# An antibody Fv against a Kribbella KTSC domain-containing protein

Target sequence: MTTVAAVPQPAVCRVRVWFGEHVIADYTAEPALAMKYQAGMTRRFASLRVTIEPAVTAVRPSAGDS

Starting Fv: VH: QVQLQESGPGLVKPSETLSLTCTVSGGSISSSSYLWGWIRQPPGKGLEWIGSIFGSGSTNYNPSLKSRVTISVDTSKNQFSLKMNSMTAADTAVYYCARKYIGYTRSGGFYLYLYFDYWGQGTLVTVSS VL: QSALTQPPSVSGAPGQRVAISCTGSSAITDTFELAHWYQQLPRTAPKLLIYGNKNRPSGVPDRFSGSQSGTSASLVITGLQPEDEADYFCQSDGDADNLVVFGTGTKVTVL

Predicted starting complex, target first:
Amino acid sequence: MTTVAAVPQPAVCRVRVWFGEHVIADYTAEPALAMKYQAGMTRRFASLRVTIEPAVTAVRPSAGDS
Amino acid sequence: QVQLQESGPGLVKPSETLSLTCTVSGGSISSSSYLWGWIRQPPGKGLEWIGSIFGSGSTNYNPSLKSRVTISVDTSKNQFSLKMNSMTAADTAVYYCARKYIGYTRSGGFYLYLYFDYWGQGTLVTVSS
Amino acid sequence: QSALTQPPSVSGAPGQRVAISCTGSSAITDTFELAHWYQQLPRTAPKLLIYGNKNRPSGVPDRFSGSQSGTSASLVITGLQPEDEADYFCQSDGDADNLVVFGTGTKVTVL
């Protein structure tokens, strides 16, 4: 089967707080909690970069990619 | 056990540049677990954070002082330094260097602890003509 | 909005309980607002007393305790002793643009 596999909905998201190139906080949680953490860290650390990205805990192979 | 020691002149003329050095012993300035900070205290008053630096050279500064402050690191000497331009009488204070621990827990609510666990003895800087 | 506000002074007799409040504009009750406390004995550098609201470093007596609720933190000294006479400062990570904010300081006097 040769389909373009849908990207799985993330079970979790990863939030990182950056001091320059160094990570000083690294938090992974379900999306609602992760987004709440990201918002709080962005307020707390206005001058630092705060990133959020999906972190897929399980990836199902697409059919036909075998 | 880590120890921090400030060094530099105790008297600075108005409009001149303050230059202080903090020597770190008993630990590496390059550790990824710590930031290195400068804090000052005018006589009889409270504490004011000036800025912090990683051993890699990445910095962050108090916005009210940022335009005239530079913090730098010399990893080969295990030292970090403060330069503060355009000194005035209002800058008369005891200047401390301190180590800031980056503590991080994964349990419960994820707490990021940023606190100063070791301080130098402080050095008084007087700005006077 | 003001920085971390502490009472200028508190006093108590030996053996008594004193409490120091630390109140700020950091309204992060949904995110982990953490207060740290420093003791500054006369003519000395500050020394870490409490971190993360309630944790005592090794060597700090259990008569010192801390708590946090809302945008306010509290340091409590029970069994007050003459050597507790010092200035006490709270510290947080600050508001939007400040990474480190200290409290205004509280002088504890032992009567």
């Amino acid at each position: 089967m040769t389909t373009v596999a849908a990207v799985p909905q993330p079970a979790v998201c990863r939030v990182r707080v950056w001091f320059g190139e160094h990570v000083i906080a690294d938090y992974t949680a379900e999306p609602a909690l992760a987004m709440k953490y990201q918002a709080g860290m962005t307020r707390r650390f206005a001058s630092l970069r705060v990133t959020i990205e999906p972190a897929v805990t399980a990836v199902r192979p697409s059919a036909g990619d075998s | 056990q880590v120890q921090l020691q400030e060094s530099g002149p105790g008297l600075v003329k108005p409009s001149e540049t303050l230059s202080l050095t903090c020597t770190v012993s008993g630990g590496s300035i390059s550790s990824s677990s710590y930031l290195w900070g400068w804090i000052r205290q005018p006589p009889g008053k409270g504490l004011e954070w000036i800025g912090s630096i990683f051993g890699s050279g990445s910095t962050n500064y108090n916005p009210s002082l940022k335009s005239r402050v530079t913090i730098s690191v010399d990893t080969s000497k295990n030292q970090f330094s403060l330069k503060m331009n355009s000194m005035t009488a209002a800058d008369t204070a005891v200047y401390y260097c301190a180590r800031k621990y980056i503590g991080y827990t994964r349990s419960g609510g994820f707490y990021l602890y940023l606190y100063f666990d070791y301080w130098g003895q402080g050095t008084l800087v007087t700005v006077s003509s | 909005q003001s920085a971390l506000t502490q009472p200028p002074s508190v006093s108590g007799a030996p053996g008594q309980r004193v409490a120091i409040s630390c109140t700020g504009s950091s309204a992060i009750t949904d995110t982990f607002e953490l207060a740290h406390w420093y003791q500054q004995l006369p003519r000395t550098a500050p020394k870490l007393l409490i971190y993360g609201n309630k944790n005592r470093p090794s060597g700090v007596p259990d008569r010192f305790s801390g708590s946090q609720s809302g945008t306010s933190a509290s340091l409590v000294i029970t069994g007050l002793q003459p050597e507790d006479e010092a200035d006490y400062f709270c510290q947080s990570d600050g508001d939007a643009d400040n990474l480190v904010v200290f409290g205004t300081g509280t002088k504890v006097t032992v009567l």

The site on this KTSC domain-containing protein combines strand residues (Phe19, His22, Ile24 to Tyr27), helical residues (Tyr37, Met41, Arg43, Arg44) and loops (Gly20, Glu21, Phe45 to Leu48). Every structure and binding effect here is computed, not measured, and may be mistaken.

Antibody residues carry H: or L: and are numbered sequentially along each chain; target residues have no prefix. Each mutant is made from, and compared with, the template, the best design so far.

## The CDR1 loops

The starting Fv has no reliable docking position, so its contacts are unknown. What does L:Ile28→Met do?

Prediction: binding is essentially unchanged. Exchanging one hydrophobic side chain for another leaves the pose unresolved.

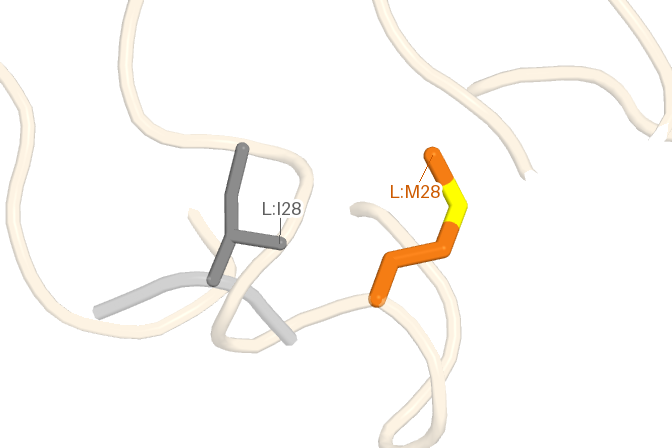
L:Ile28→Met, with the old binder overlaid on the new pose, the old side chain gray and the new orange; target residues are blue in close-ups, but none is near enough here. Here and below, any dashes link polar atoms that lie close in one sampled model; the discussion ignores those that don't recur across predictions.

What about H:Ser32→Tyr/H:Leu35→Asn/L:Asp97→Gln, again without known contacts?

Prediction: this mutant binds more weakly. It too lacks a dependable pose, so contacts cannot explain why.

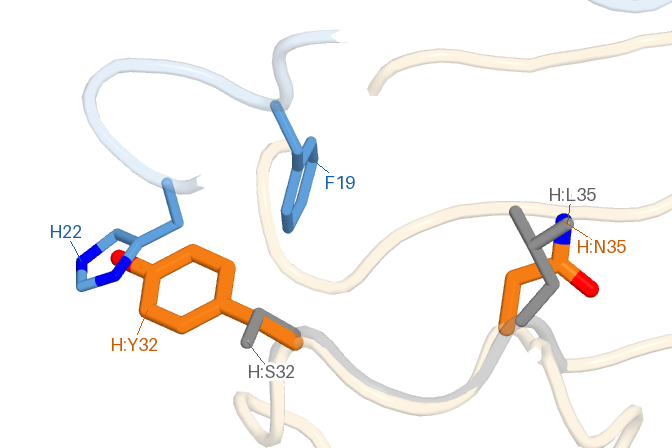
H:Ser32→Tyr/H:Leu35→Asn near target Phe19 and His22, with the old binder overlaid on the new pose.

## CDR-H3, CDR-H2 and CDR-L3

H:Phe110, in CDR-H3, has no assignable partner either. What follows from H:Phe110→Gly?

Prediction: the mutation greatly boosts binding, and this mutant becomes the template. A pose emerges in which the H:Gly110 backbone hydrogen-bonds to Tyr37. Glycine allows backbone shapes that other residues disfavor, which may help the loop settle against the target.

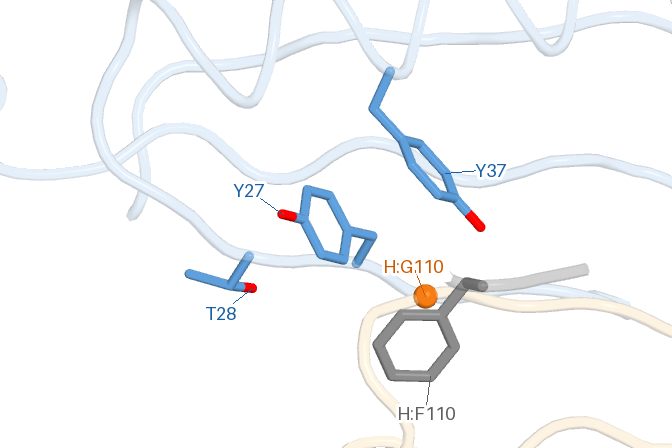
H:Phe110→Gly with target Tyr27, Thr28 and Tyr37.

In CDR-H2, H:Phe54 rests against Phe19 and His22, and H:Asn60 against Phe19. In CDR-L3, L:Ala96 grazes Phe45. How does H:Phe54→His/H:Asn60→Lys/L:Ala96→Gly fare?

Prediction: it binds more tightly, and all three mutations enter the template. H:His54 keeps the ring packing and adds a hydrogen bond to His22. H:Lys60 lies along Phe19 and Leu48 and hydrogen-bonds to the Ser47 backbone, while L:Gly96 brushes Ala46 and Ser47. Elsewhere, L:Thr31 meets Arg44 and L:Asp97 meets Ser47. Adding polar bonds without sacrificing packing plausibly helps, though no single mutation can be credited.

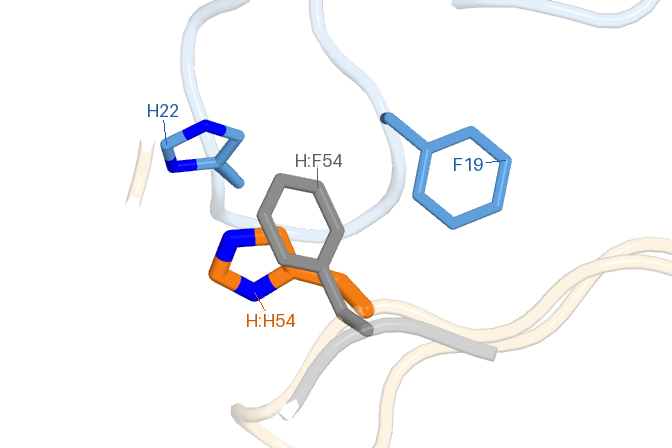
H:Phe54→His with target Phe19 and His22.

L:Asp97 now sits against Ser47. Does lengthening it, L:Asp97→Glu, matter?

Prediction: binding stays about level, and the template stands. The glutamate only skims Ala46 and Ser47, while H:Arg106 gains a salt bridge to Asp26. A new charge pair need not bring a net gain.

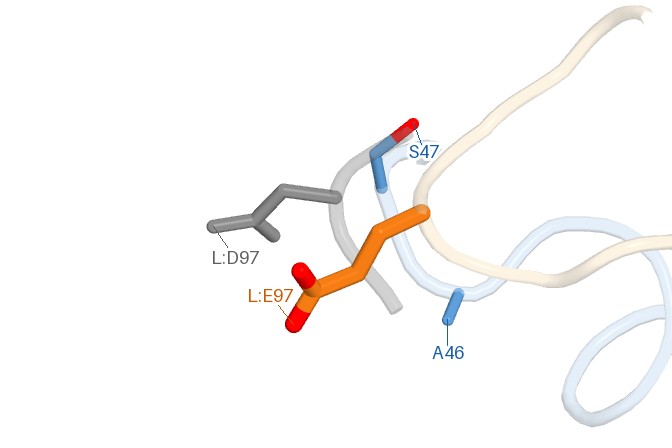
L:Asp97→Glu with target Ala46 and Ser47.

## The strand and the surrounding loops

H:Tyr104 lies on Ala25 and Asp26 and hydrogen-bonds to the backbone of Asp26 and Tyr27. H:Gly110 bonds to Tyr37, and L:Leu99 touches Leu48. What comes of H:Tyr104→Lys/H:Gly110→Ile/L:Leu99→Ile?

Prediction: binding is greatly diminished. H:Lys104 hardly reaches Ile24, H:Ile110 packs against Tyr27 and Tyr37 without the hydrogen bond, and L:Ile99 lets go of Leu48. New contacts from H:Leu112 to Met41 and L:Gly96 to Ser47 apparently cannot offset these combined losses.

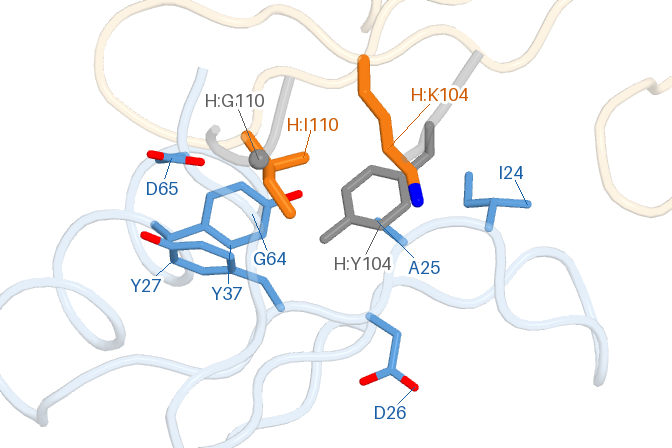
H:Tyr104→Lys/H:Gly110→Ile with target Ile24 to Tyr27, Tyr37, Gly64 and Asp65.

H:Ser58 touches Phe19, L:Leu34 grazes Arg44, and L:Asp95 has no lasting partner. Where does H:Ser58→Asp/L:Leu34→Tyr/L:Asp95→Thr lead?

Prediction: the effect is neutral, so none is retained. H:Asp58 adds Gly20 and a hydrogen bond to the Glu21 backbone, L:Tyr34 packs against Arg44, and L:Thr95 stays free. Contacts also appear with Asp26, Met41 and Ser47, but L:Asp93 loses its packing on Arg44. Gains and losses may cancel.

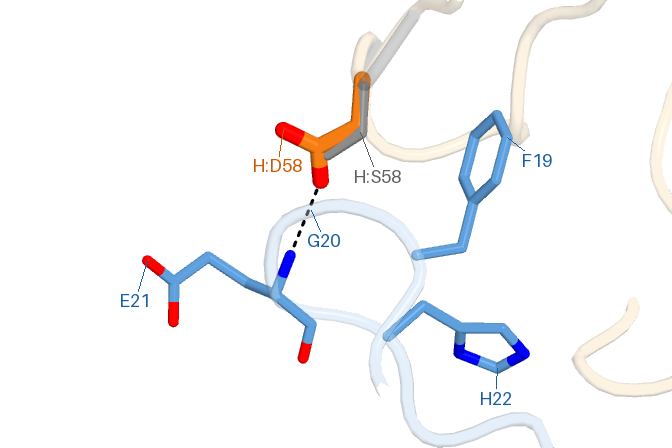
H:Ser58→Asp with target Phe19 to His22.

H:Tyr111 neighbors H:Gly110 but makes no persistent target contact. What does H:Tyr111→Asp do?

Prediction: binding hardly changes, although H:Leu112 picks up Met41. The aspartate also stays off the target, which probably explains why so drastic a swap is tolerated.

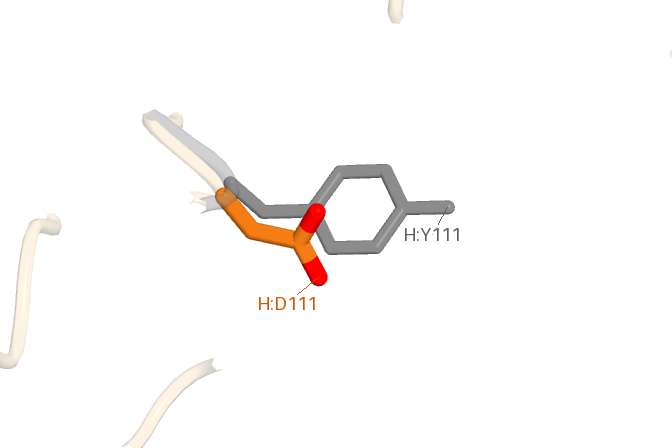
H:Tyr111→Asp, with no target residue near enough to draw.

Can arginine take over the tyrosine's packing and hydrogen bonds along Ala25 to Tyr27, in H:Tyr104→Arg?

Prediction: the effect is negative. Arginine instead contacts Ile24 and bonds to its backbone. With only one mutation, the loss traces to this position: the strand seems to suit tyrosine's flat ring and hydroxyl better than a flexible cation, despite the acidic Asp26 nearby.

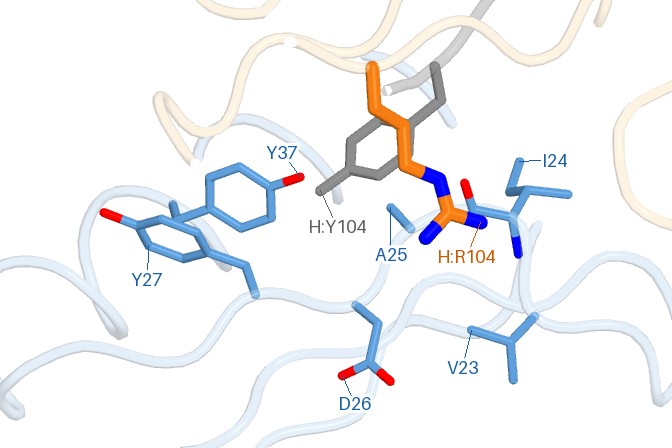
H:Tyr104→Arg with target Val23 to Tyr27 and Tyr37.

## CDR-H3 across strand and helix

H:Leu112 packs against Ile24 and Phe45, and its backbone hydrogen-bonds to Arg44. With H:Ser58 on Phe19 and H:Tyr104 on the strand, what happens in H:Ser58→Arg/H:Tyr104→His/H:Leu112→Arg?

Prediction: the mutant binds far more weakly, and no reliable pose remains. Placing a charge against Ile24 and Phe45 while removing the tyrosine is a plausible cause, but the mutations cannot be separated.

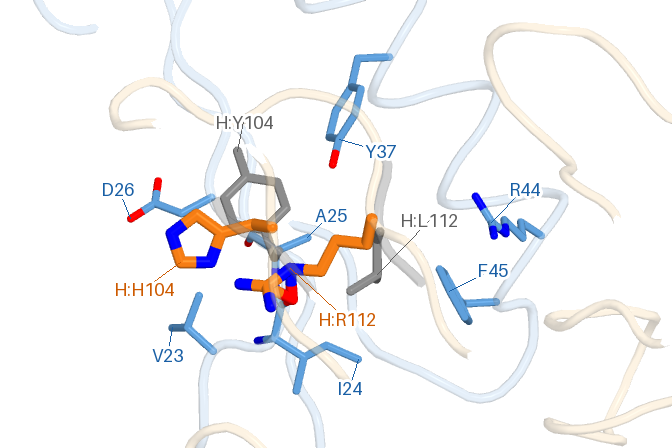
H:Leu112→Arg/H:Tyr104→His with target Val23 to Asp26, Tyr37, Arg44 and Phe45.

H:Leu114 shares Phe45 with H:Leu112, and L:Thr31 leans on Arg44. How does H:Leu112→Glu/H:Leu114→Pro/L:Thr31→Ala compare?

Prediction: the effect is strongly negative. None of the new residues holds a contact, and the pose shifts. L:Leu99 reaches Phe19, but H:Ser32 and H:Lys60 lose their hydrogen bonds and H:Tyr104 leaves Ala25. The leucines likely provide a hydrophobic anchor that helps position the other loops.

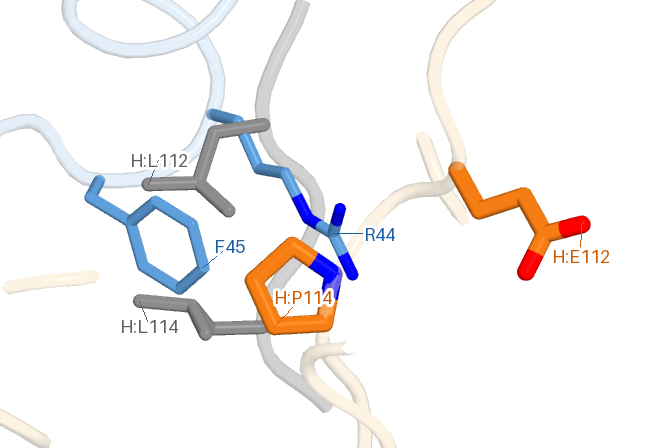
H:Leu112→Glu/H:Leu114→Pro near target Arg44 and Phe45, with the old binder overlaid on the new pose.

H:Gly108 has no stable contact, whereas H:Tyr104 holds the strand and H:Gly110 bonds to Tyr37. What of H:Tyr104→Arg/H:Gly108→Asp/H:Gly110→Phe?

Prediction: binding is diminished. H:Arg104 again bonds to the Ile24 backbone, and H:Asp108 touches Tyr27. H:Phe110 packs against Tyr27 and Tyr37 and keeps the backbone bond; L:Phe32 gains Tyr37 while L:Thr31 loses Arg44. The arginine could account for the decline by itself. Phenylalanine can fit at 110 here, so glycine's earlier advantage is probably more than relief of a clash.

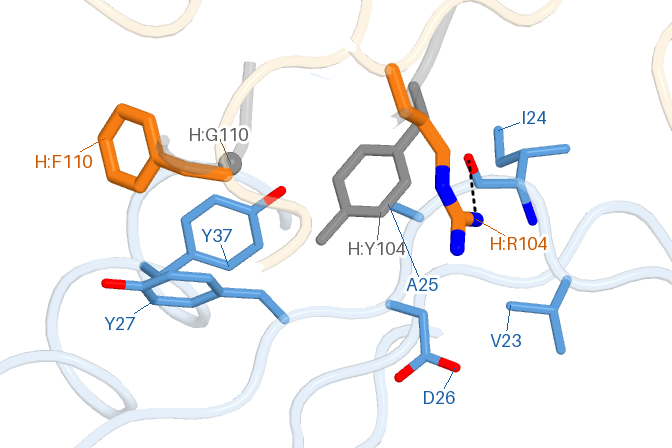
H:Tyr104→Arg/H:Gly110→Phe with target Val23 to Tyr27 and Tyr37.

## Around Phe19 and Arg44

H:Ser58 contacts Phe19. What does H:Ser58→Asp do on its own?

Prediction: binding is about the same. Aspartate again touches Phe19 and Gly20 and bonds to the Glu21 backbone. The cost of stripping water from a carboxylate may cancel that gain.

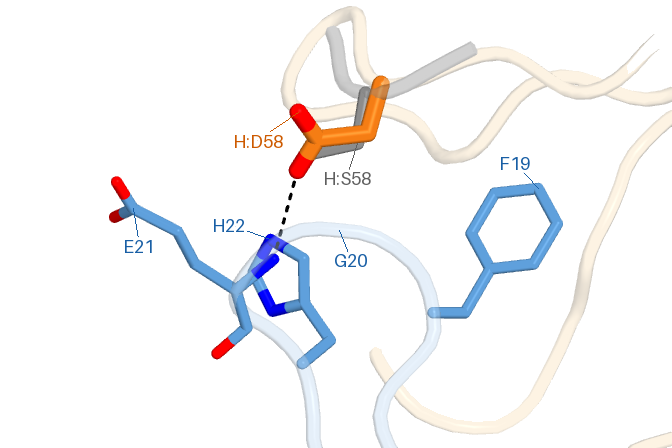
H:Ser58→Asp with target Phe19, Gly20, Glu21 and His22.

The H:Ser32 backbone bonds to His22, and that of H:Gly110 to Tyr37. H:Lys60 spans Phe19 and Leu48 and bonds to Ser47. What results from H:Ser32→Thr/H:Lys60→Ile/H:Gly110→Lys?

Prediction: this mutant binds much more weakly. H:Thr32 disengages, H:Ile60 keeps only the packing, and H:Lys110 just brushes Tyr27 and Tyr37. CDR-L3 also loses packing on Phe45, Ser47 and Leu48. The lost hydrogen bonds may together have held the Fv in register.

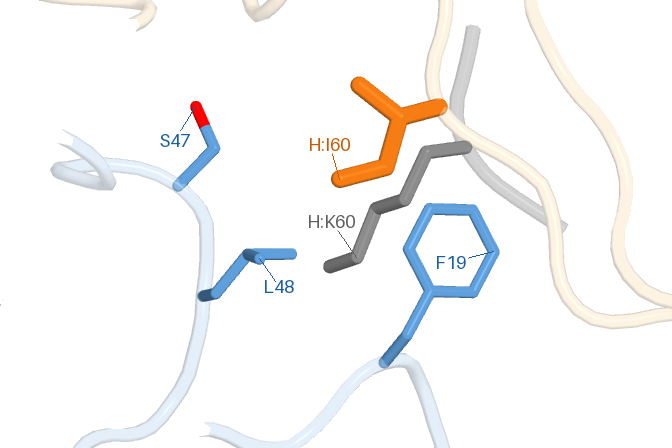
H:Lys60→Ile with target Phe19, Ser47 and Leu48.

L:Leu34 makes only glancing contact with Arg44. What does L:Leu34→Tyr do alone?

Prediction: there is no appreciable change. Tyrosine packs against Arg44, as aromatic rings often do with arginine, and H:Leu112 gains Met41. The contacts do not explain the absence of a benefit.

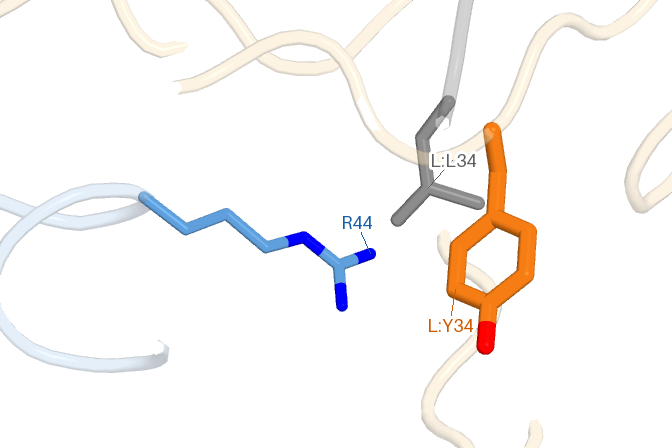
L:Leu34→Tyr with target Arg44.

## What the target wants

The best design carries H:Phe54→His/H:Asn60→Lys/H:Phe110→Gly/L:Ala96→Gly. It is predicted to bind far more tightly than the start, with moderate confidence in the modelled interface.

Final Fv: VH: QVQLQESGPGLVKPSETLSLTCTVSGGSISSSSYLWGWIRQPPGKGLEWIGSIHGSGSTKYNPSLKSRVTISVDTSKNQFSLKMNSMTAADTAVYYCARKYIGYTRSGGGYLYLYFDYWGQGTLVTVSS VL: QSALTQPPSVSGAPGQRVAISCTGSSAITDTFELAHWYQQLPRTAPKLLIYGNKNRPSGVPDRFSGSQSGTSASLVITGLQPEDEADYFCQSDGDGDNLVVFGTGTKVTVL

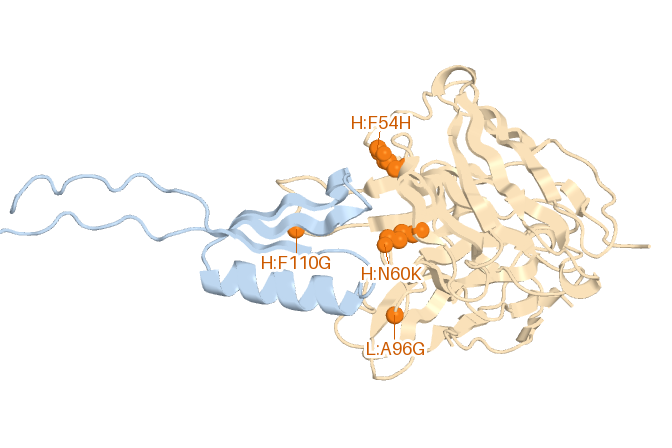
The final complex, with the target pale blue, the binder pale orange and side chains that differ from the start as orange spheres.

The predictions favor glycine at H:110, bonding to Tyr37, and tyrosine at H:104, along Ala25 to Tyr27. These have the clearest support, from single mutations.

The modelled interface also favors hydrophobic side chains at H:102, H:112 and H:114 over Ile24 and Phe45, and at H:35 and L:99 against Phe19 and Leu48, respectively. H:His54 and H:Lys60 combine packing with hydrogen bonds to His22 and Ser47, and H:Ser32 adds a backbone bond to His22. L:Asp93 forms a salt bridge with Arg44, which L:Thr31 also touches.

The predictions argue against arginine at H:104 and, on evidence from combined mutations, against charge at H:112, proline at H:114 and giving up the hydrogen bonds at H:32, H:60 and H:110. Extra contacts from H:58 or L:34 bring no computed gain.